Interviewer: The target is a GyrI-like small molecule binding domain-containing protein from Streptomyces. Its sequence, which may be only one domain of the whole protein, is: MVRAQPLLVLSLRNPGGADTWRDTWRSLTALVFSCGLATRETRALEVHYDAGTTRRFDACLSIPSSRLAAEVTADDLAQVPGARMETVMGHGPFLHHRPTAGQDGRPAPAAPLPPAAAPHPTSLVPAWPRYHVYACSPALAGETPVITDTYITLTASAPARP
The starting binder, a minibinder of 86 residues, is: MKLREAYPKVTVEEVEEALEELEEVPEEAKEEYIRRFKRRQERRRRRREELGEEEYGAIGREFYEYIEEMEKRLLLRVIRKYLSRR

Predicted complex (target, then binder):
Amino acid sequence: MVRAQPLLVLSLRNPGGADTWRDTWRSLTALVFSCGLATRETRALEVHYDAGTTRRFDACLSIPSSRLAAEVTADDLAQVPGARMETVMGHGPFLHHRPTAGQDGRPAPAAPLPPAAAPHPTSLVPAWPRYHVYACSPALAGETPVITDTYITLTASAPARP
Amino acid sequence: MKLREAYPKVTVEEVEEALEELEEVPEEAKEEYIRRFKRRQERRRRRREELGEEEYGAIGREFYEYIEEMEKRLLLRVIRKYLSRR
């Protein structure tokens, strides 16, 4: 169970439907490259707002330098319609997980995920939004993008007591 | 020689020459686009130094069509600003 610092991103909504995610990620990646905003610390992630059947999410590429972010203009963003600068992950707490399946080094169970029924200091339940962090922009990942981290929002359950 | 092969290494001089062929475009719009192009080029140059020439160049070649379209949209937005009497 963790908290996270806010992360400044350029984001672009994937509209959903059969195969839109690749064009969404390619447009966003090209925007960040064209504007000269990509660094070695640039992180790629998706923000999911519900379990949705349409694959609607926000694609995000981070801008790790506030100086670089200050150089972005409205005209820069207009190069890709719908692109926005915003802050994500500045809330919490989260369940944090590193899905390193198939590696014999066993995922370090840095924080065992308790069952929802397990005793807690507070009654926290999984909620939205949820974040998938990628090793790199899915537009650059060849055949299959690799998720390196997930973050699941935790929120208080309503007390049942009248 | 294709413009694709030169982009994003297109020089300010090459852009100035291309803009000279646009006689209907106000000079102020050409100057503003060039100023914005210079700023973007400097940012890209700094990132190229940080990330390395091979990696940065490969990204530019991979996404050339998207980048070209984005520059066209920016140029048109600048032109409309100076041709419009809205």
């Amino acid at each position: 169970m963790v908290r996270a610092q806010p992360l400044l991103v350029l984001s672009l909504r994937n509209p959903g439907g059969a195969d839109t995610w690749r064009d969404t990620w390619r447009s966003l990646t090209a925007l960040v490259f064209s504007c000269g905003l990509a660094t070695r610390e640039t992180r790629a992630l998706e923000v999911h707002y519900d379990a949705g059947t349409t694959r609607r999410f926000d694609a995000c590429l981070s801008i790790p330098s506030s100086r670089l972010a200050a150089e972005v203009t409205a005209d820069d963003l207009a190069q890709v319609p719908g692109a926005r600068m915003e802050t994500v992950m500045g809330h919490g707490p989260f369940l944090h997980h590193r899905p390193t399946a198939g590696q014999d080094g066993r995922p370090a169970p840095a924080a065992p995920l308790p069952p929802a029924a397990a005793p807690h200091p507070t009654s926290l339940v999984p909620a939205w939004p949820r974040y998938h962090v990628y090793a790199c922009s899915p537009a650059l990942a060849g055949e299959t993008p690799v998720i390196t981290d997930t973050y699941i929002t935790l929120t208080a359950s309503a007390p049942a007591r009248p | 020689m294709k413009l694709r092969e030169a982009y994003p290494k297109v020089t300010v001089e090459e852009v100035e020459e291309a803009l000279e062929e646009l006689e209907e475009v106000p000079e102020e719009a050409k100057e503003e686009y060039i100023r914005r192009f210079k700023r973007r080029q400097e940012r890209r140059r700094r990132r190229r130094e940080e990330l390395g020439e091979e990696e940065y160049g490969a990204i530019g070649r991979e996404f050339y069509e998207y980048i070209e379209e984005m520059e066209k949209r920016l140029l048109l937005r600048v032109i409309r600003k100076y041709l419009s009497r809205r």
Every structure and every binding effect discussed here is computed; none has been measured in a laboratory.

Interviewer: The first step is Y66F, in the binder's third helix. What does losing the tyrosine's hydroxyl do?

Designer: Y66F is predicted to strengthen binding. In the starting design, Tyr66 hydrogen-bonds to the target's Asp23 and lies against the target's Arg26, Ser27 and Ala30. Phe66 gives up that hydrogen bond and rests instead on the target's Ala30, Leu31, Ser34 and Val80. The likely reason is that a purely nonpolar ring suits this greasier set of neighbors. There are costs elsewhere: the binder's Arg36 loses its salt bridge with the target's Asp75, and Arg43 loses one with Asp76. On the other side, the binder's Arg73 gains a hydrogen bond to the target's Gln79. The design with Phe66 becomes the parent.

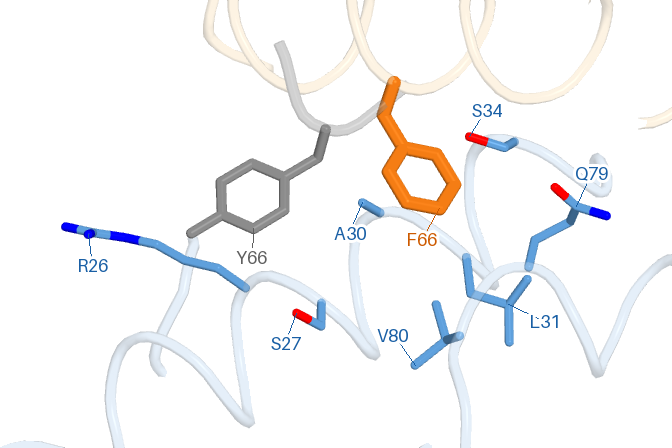
Close-up of Y66F, with the old side chain in gray, the new one in orange and target residues including Arg26, Ala30, Leu31, Ser34 and Val80 in blue. Only one of the repeated predictions is pictured each time, with dashes for its possible hydrogen bonds; a bond that most other predictions lack is treated as absent in the text.

Interviewer: On that parent, the step is M70N, one helical turn further along the same helix. How does asparagine compare with methionine?

Designer: Predicted binding is much weaker, so the parent stays. Met70 touches the target's Ser34, Asp76 and Gln79. With Asn70, the model no longer settles on a dependable placement for the binder, so there are no new contacts to read. Asparagine is shorter and more polar than methionine, and it probably cannot replace the contact surface that the longer side chain provides.

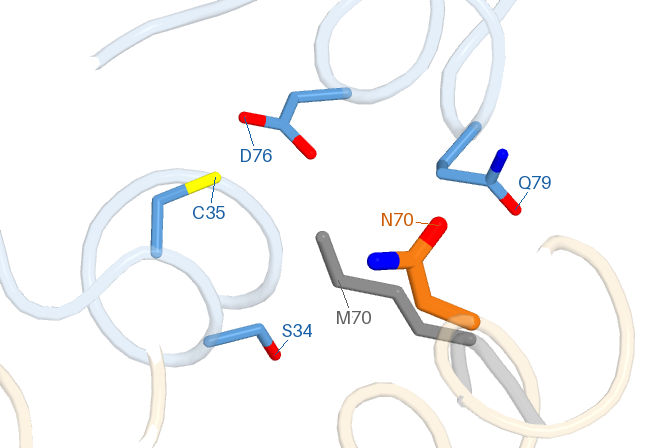
Close-up of M70N, with the variant laid onto the earlier design's pose, near the target's Ser34, Cys35, Asp76 and Gln79.

Interviewer: Now two substitutions arrive together: L51D near the end of the second helix, and R77T in the third. What happens?

Designer: Together they are predicted to weaken binding severely. In the parent, Leu51 packs against the target's Thr39 and Arg40, while Arg77 forms a salt bridge with the target's Asp75. The variant has no trustworthy modelled placement, so its contacts are unknown. One substitution puts a charge where a nonpolar side chain was, and the other removes a positive charge that faces an acid. Either could plausibly hurt, but this step cannot divide the blame. The parent is unchanged.

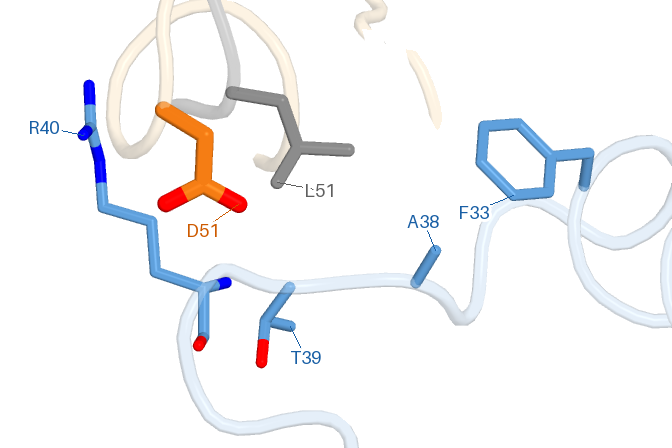
Close-up of L51D, with the variant laid onto the earlier design's pose, near the target's Phe33, Ala38, Thr39 and Arg40.

Interviewer: The next pair is E50S with L51F, so position 51 now receives a large aromatic side chain. Does it help?

Designer: No, predicted binding is again much weaker, and the parent is kept. What is instructive is that Phe51 gains contacts. Leu51 touches the target's Thr39 and Arg40; Phe51 reaches those two plus Phe33 and Ala38, and its backbone hydrogen-bonds to Arg40. At position 50, the backbone hydrogen bond that Glu50 makes to Arg40 fades to a marginal contact with Ser50. The binder's Glu55 picks up a salt bridge with Arg40, while its Tyr56 lets go of the target's Phe33. These changes don't account for so large a loss, and the two substitutions can't be separated. The lesson is that a longer list of contacts is no guarantee of a better prediction.

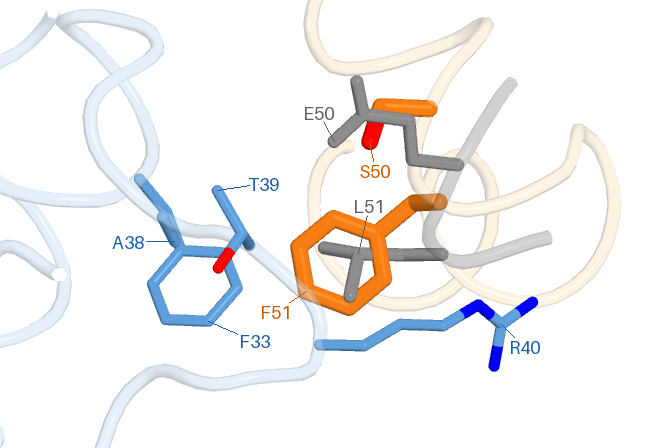
Close-up of L51F, made together with E50S, near the target's Phe33, Ala38, Thr39 and Arg40.

Interviewer: R39T comes alone, in the second helix. What is the arginine worth?

Designer: Something real, it seems: predicted binding is weaker with threonine. Arg39 forms a salt bridge with the target's Glu71, and Thr39 has no lasting contact with the target at all. The binder's Arg36 regains its salt bridge with Asp75, and Phe63 now touches the target's Arg26, but neither appears to make up the difference. The simplest inference is that a positive charge belongs opposite Glu71, and threonine has none. The parent keeps Arg39.

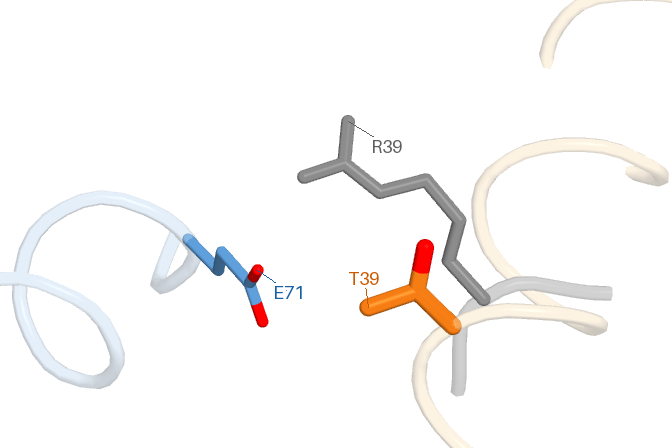
Close-up of R39T, near the target's Glu71.

Interviewer: Another pair, both in the third helix: I59L and M70Q. How does the design fare?

Designer: The pair is predicted to weaken binding, and the parent stands. Leu59 keeps Ile59's contact with the target's Phe33 and adds one with Leu140, so that side looks intact. Gln70 holds on to the target's Gln79 but loses Ser34 and Asp76, which Met70 touches. That points suspicion towards the more polar side chain at position 70, though only suspicion, because neither substitution is tested by itself here.

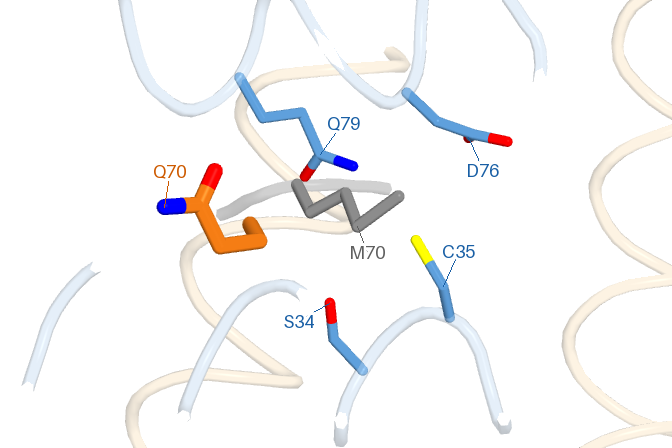
Close-up of M70Q, made together with I59L, near the target's Ser34, Cys35, Asp76 and Gln79.

Interviewer: R47Q swaps a charged side chain for a neutral polar one in the second helix. What is the effect?

Designer: Predicted binding is stronger. Arg47 simply packs on the target's Gly36, Ala38 and Thr39. The side chain of Gln47 hydrogen-bonds to the target's backbone at Phe33, Leu37 and Ala38, and also packs on Phe33, Gly36 and Ala38. An uncharged amide probably suits this stretch of exposed backbone better than a full positive charge that has no acidic partner there. Nearby, the binder's Glu50 now packs on Thr39 and hydrogen-bonds to the backbone of Arg40, and Arg36 again pairs with Asp75. The design with Phe66 and Gln47 is the new parent.

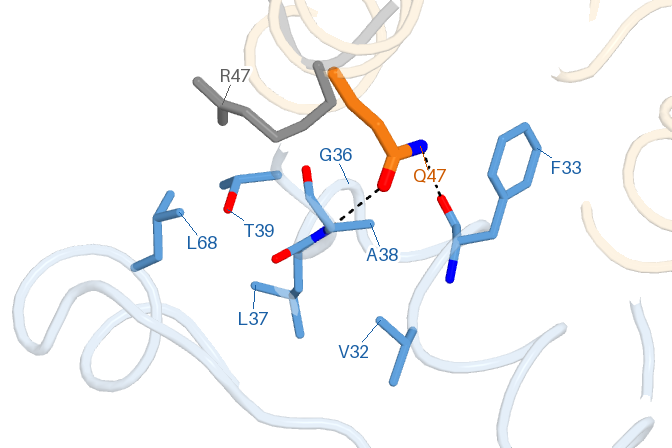
Close-up of R47Q, near the target's Phe33, Gly36, Leu37, Ala38 and Thr39.

Interviewer: M70N returns, this time on the parent that carries Gln47. Does the new background change the answer?

Designer: It softens the answer without reversing it: predicted binding is weaker, but not drastically so. This time the binder has a usable modelled placement. Met70 packs on the target's Gln79; Asn70 does too, and it adds a hydrogen bond to Ser34. Even so, the binder's Glu50 loses its contacts with Arg40, and Phe63 loses Phe33. The gained hydrogen bond apparently doesn't repay what the smaller, more polar side chain gives up. The parent keeps Met70.

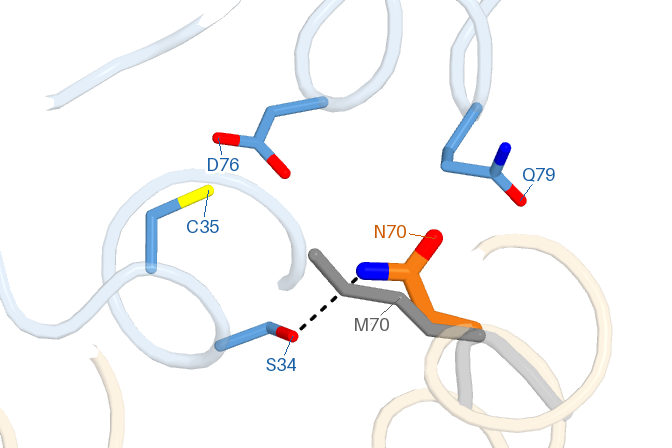
Close-up of M70N on the parent with Gln47, near the target's Ser34, Cys35, Asp76 and Gln79.

Interviewer: The next step joins R40L in the second helix with I67V in the third. What do the predictions say?

Designer: The combination is predicted to weaken binding, so the parent remains. Arg40 only grazes the target's Asp76, whereas Leu40 packs on Cys35. Val67 touches the same two target residues as Ile67, Phe33 and Ser34. Away from the substitutions, the binder's Phe63 loses its contact with Phe33. Losing a positive charge near Asp76 may matter, as may the slightly smaller side chain at 67, but the contacts don't settle which one does.

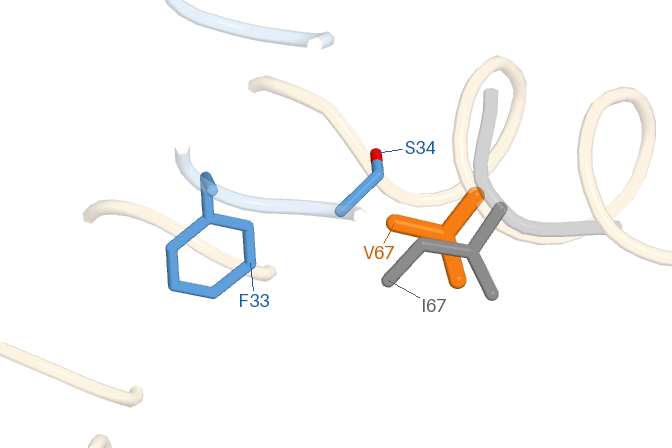
Close-up of I67V, made together with R40L, near the target's Phe33 and Ser34.

Interviewer: Two aromatic residues of the third helix change at once: Y56M and F63Q. What is the result?

Designer: Predicted binding is about the same, and the parent is retained. Met56 still packs on the target's Phe33, as Tyr56 does. Phe63 packs on Thr29, Ala30 and Phe33; Gln63 keeps Phe33, and its side chain hydrogen-bonds to Ser34 and to the backbone of Ala30. New polar contacts may be balancing lost nonpolar ones. Since the two substitutions come together, a small gain from one could also be hiding a small loss from the other.

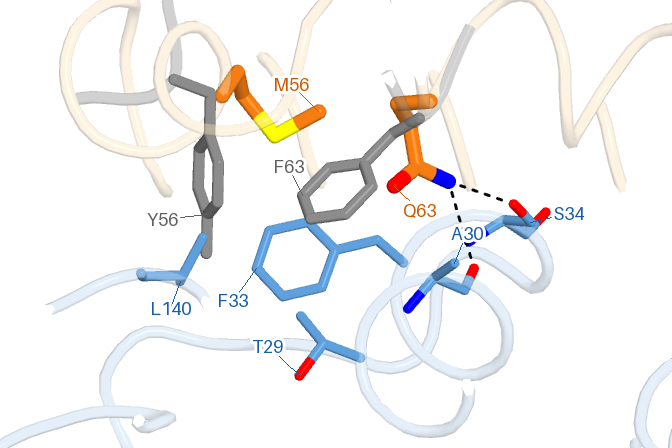
Close-up of F63Q and Y56M, near the target's Thr29, Ala30, Phe33, Ser34 and Leu140.

Interviewer: Position 63 is now tested alone, with F63L. Is leucine an adequate stand-in?

Designer: Not according to the model, which predicts weaker binding. Leu63 still packs on Thr29 and Ala30 and adds the target's Arg26 and Leu140, but it no longer touches Phe33. The binder's Arg43 also loses Leu68, and its Phe66 loses Ser34. A smaller side chain without an aromatic ring may fill this spot less well, though the mixed gains and losses make that tentative. Phe63 stays in the parent.

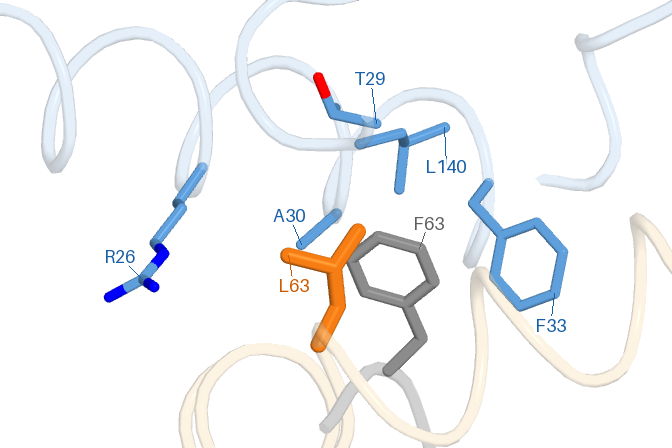
Close-up of F63L, near the target's Arg26, Thr29, Ala30, Phe33 and Leu140.

Interviewer: And F63V, which is smaller still?

Designer: Predicted binding is weaker here too. Val63 keeps Thr29 and Ala30 and, like leucine, loses Phe33, this time with no replacement contact of its own. The binder's Glu55 gains a salt bridge with Arg40, which evidently isn't enough. Valine's small size is the likeliest problem. The parent is unchanged.

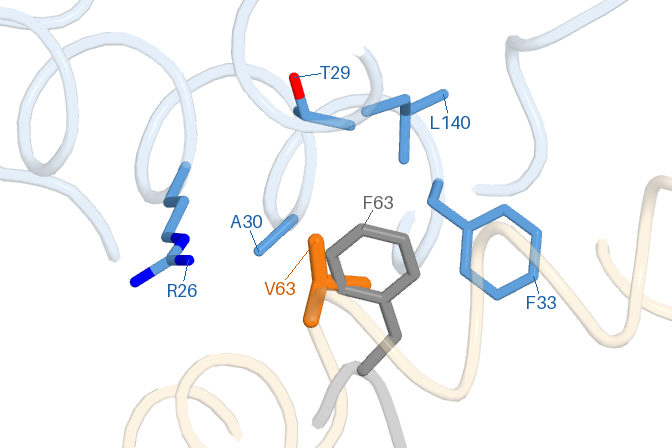
Close-up of F63V, near the target's Arg26, Thr29, Ala30, Phe33 and Leu140.

Interviewer: I67L and V78L come together, both in the third helix. Where do they lead?

Designer: To stronger predicted binding, although the contacts don't explain why. Ile67 packs on the target's Phe33 and Ser34, while Leu67 keeps only Ser34. Position 78 has no lasting contact with the target before or after. The binder's Met70 gains Asp76, but Glu50 loses Arg40 and Phe63 loses Phe33. So contact with Phe33 can't be the whole story at position 63 either. The credit belongs to the pair, and the new parent carries Phe66, Gln47, Leu67 and Leu78.

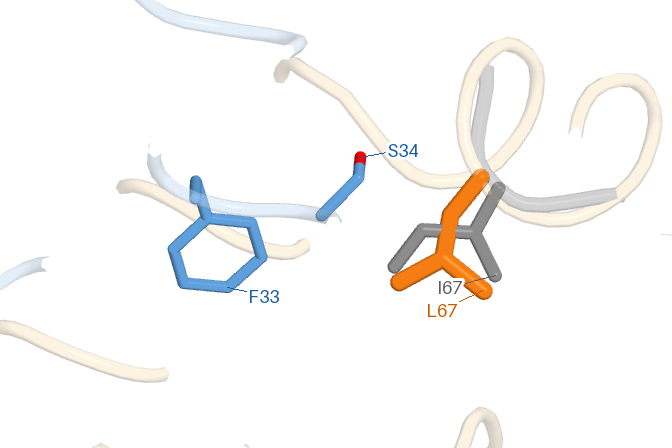
Close-up of I67L, made together with V78L, near the target's Phe33 and Ser34.

Interviewer: R43L removes a charge from the middle of the second helix. What does that do?

Designer: It is predicted to weaken binding greatly. Arg43 does several jobs: it forms a salt bridge with the target's Glu71, hydrogen-bonds to the backbone of Cys35, and packs on Gly36, Leu68 and Glu71. Leu43 keeps only packing on Cys35. Leucine can offer neither the charge nor the hydrogen bond, which probably explains much of the loss. The parent keeps Arg43.

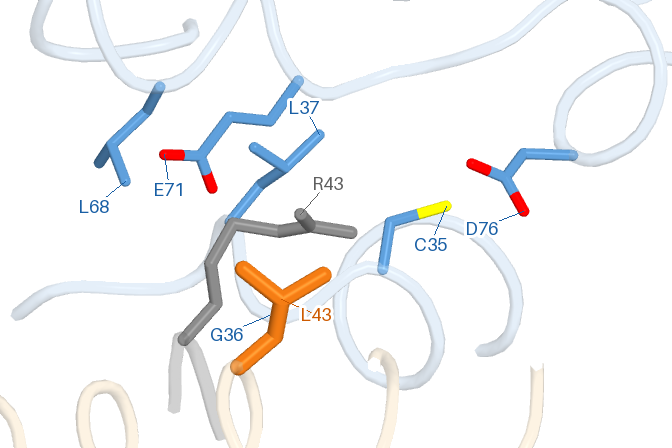
Close-up of R43L, near the target's Cys35, Gly36, Leu68, Glu71 and Asp76.

Interviewer: M70N is tried once more, now beside Leu67. Does it fare differently?

Designer: No, predicted binding is weaker, and the parent stays. Met70 packs on Asp76 and Gln79; Asn70 keeps Gln79, loses Asp76 and again hydrogen-bonds to Ser34. The binder's Glu50 recovers its contacts with Arg40, but Arg73 loses its hydrogen bond to Gln79. Across three backgrounds, the shorter polar side chain never matches methionine.

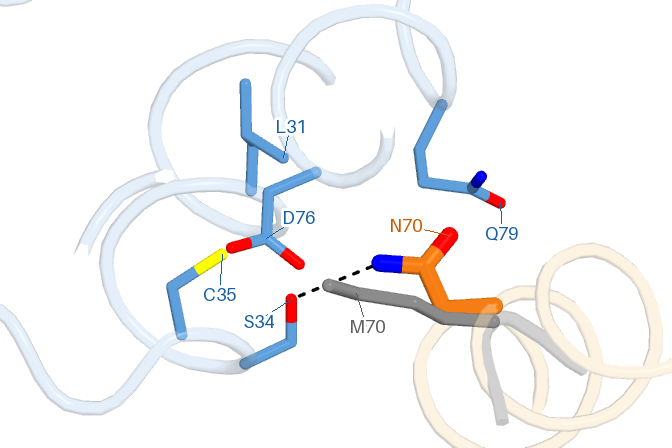
Close-up of M70N on the parent with Leu67, near the target's Leu31, Ser34, Cys35, Asp76 and Gln79.

Interviewer: A6I sits in a loop near the start of the binder. Does it register?

Designer: Hardly: predicted binding is essentially unchanged. Neither Ala6 nor Ile6 has a steady contact with the target, so a flat result is unsurprising. The parent isn't replaced.

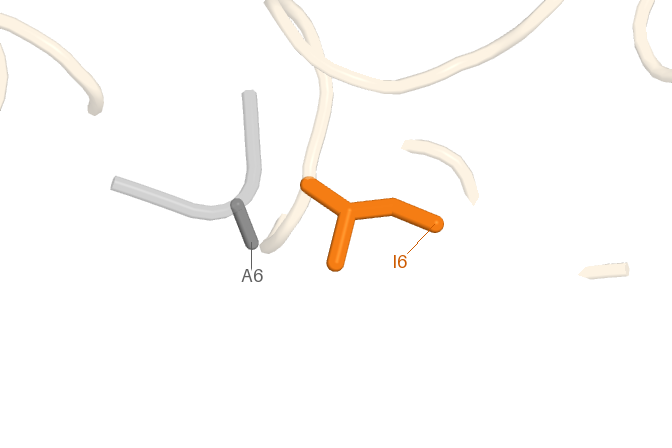
Close-up of A6I, where no target residue is close enough to be drawn.

Interviewer: Which design stands as the overall best, then?

Designer: The one that combines Y66F, R47Q, I67L and V78L. Its predicted binding is much stronger than the starting design's, and its sequence is: MKLREAYPKVTVEEVEEALEELEEVPEEAKEEYIRRFKRRQERRRRQREELGEEEYGAIGREFYEFLEEMEKRLLLRLIRKYLSRR

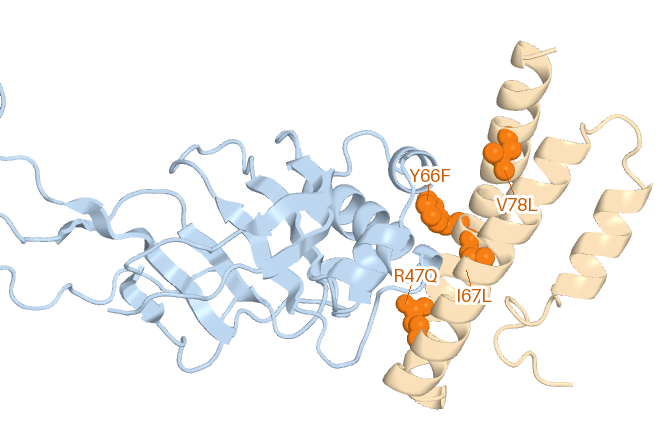
The whole final complex, with the target in pale blue, the binder in pale orange and the side chains that differ from the start as orange spheres.

Interviewer: What does this target want from a binder?

Designer: The predictions favor two cooperating helices with different chemistry. The second helix supplies positive charge to an acidic patch on the target. Arg39 and Arg43 both pair with Glu71, and replacing either one alone weakens predicted binding, severely at 43. Arg36 and Arg77 face Asp75 and look worth keeping, but 36 is never changed and 77 changes only alongside L51D.

Where the target offers exposed backbone, around Phe33 to Ala38, a neutral side chain that can hydrogen-bond is favored, as Gln47 shows against arginine.

The third helix wants mostly nonpolar side chains. Phenylalanine is favored over tyrosine at 66, against Ala30, Leu31, Ser34 and Val80. Methionine is favored at 70, where asparagine loses every time and glutamine loses in a pair. At 63, phenylalanine beats leucine and valine, while glutamine comes out level when paired with Y56M, so polarity isn't clearly excluded there. Leucine at 67 is part of a favorable pair, but its own share is unknown.

Position 51 deserves caution: both aspartate and phenylalanine appear in steps with large predicted losses, each with a companion change, so leucine is the safer choice.

What to avoid, then, is removing the arginines that face acids, shrinking Phe63, or putting a short polar side chain at 70. And counting contacts isn't enough, since some variants gain them and still look worse.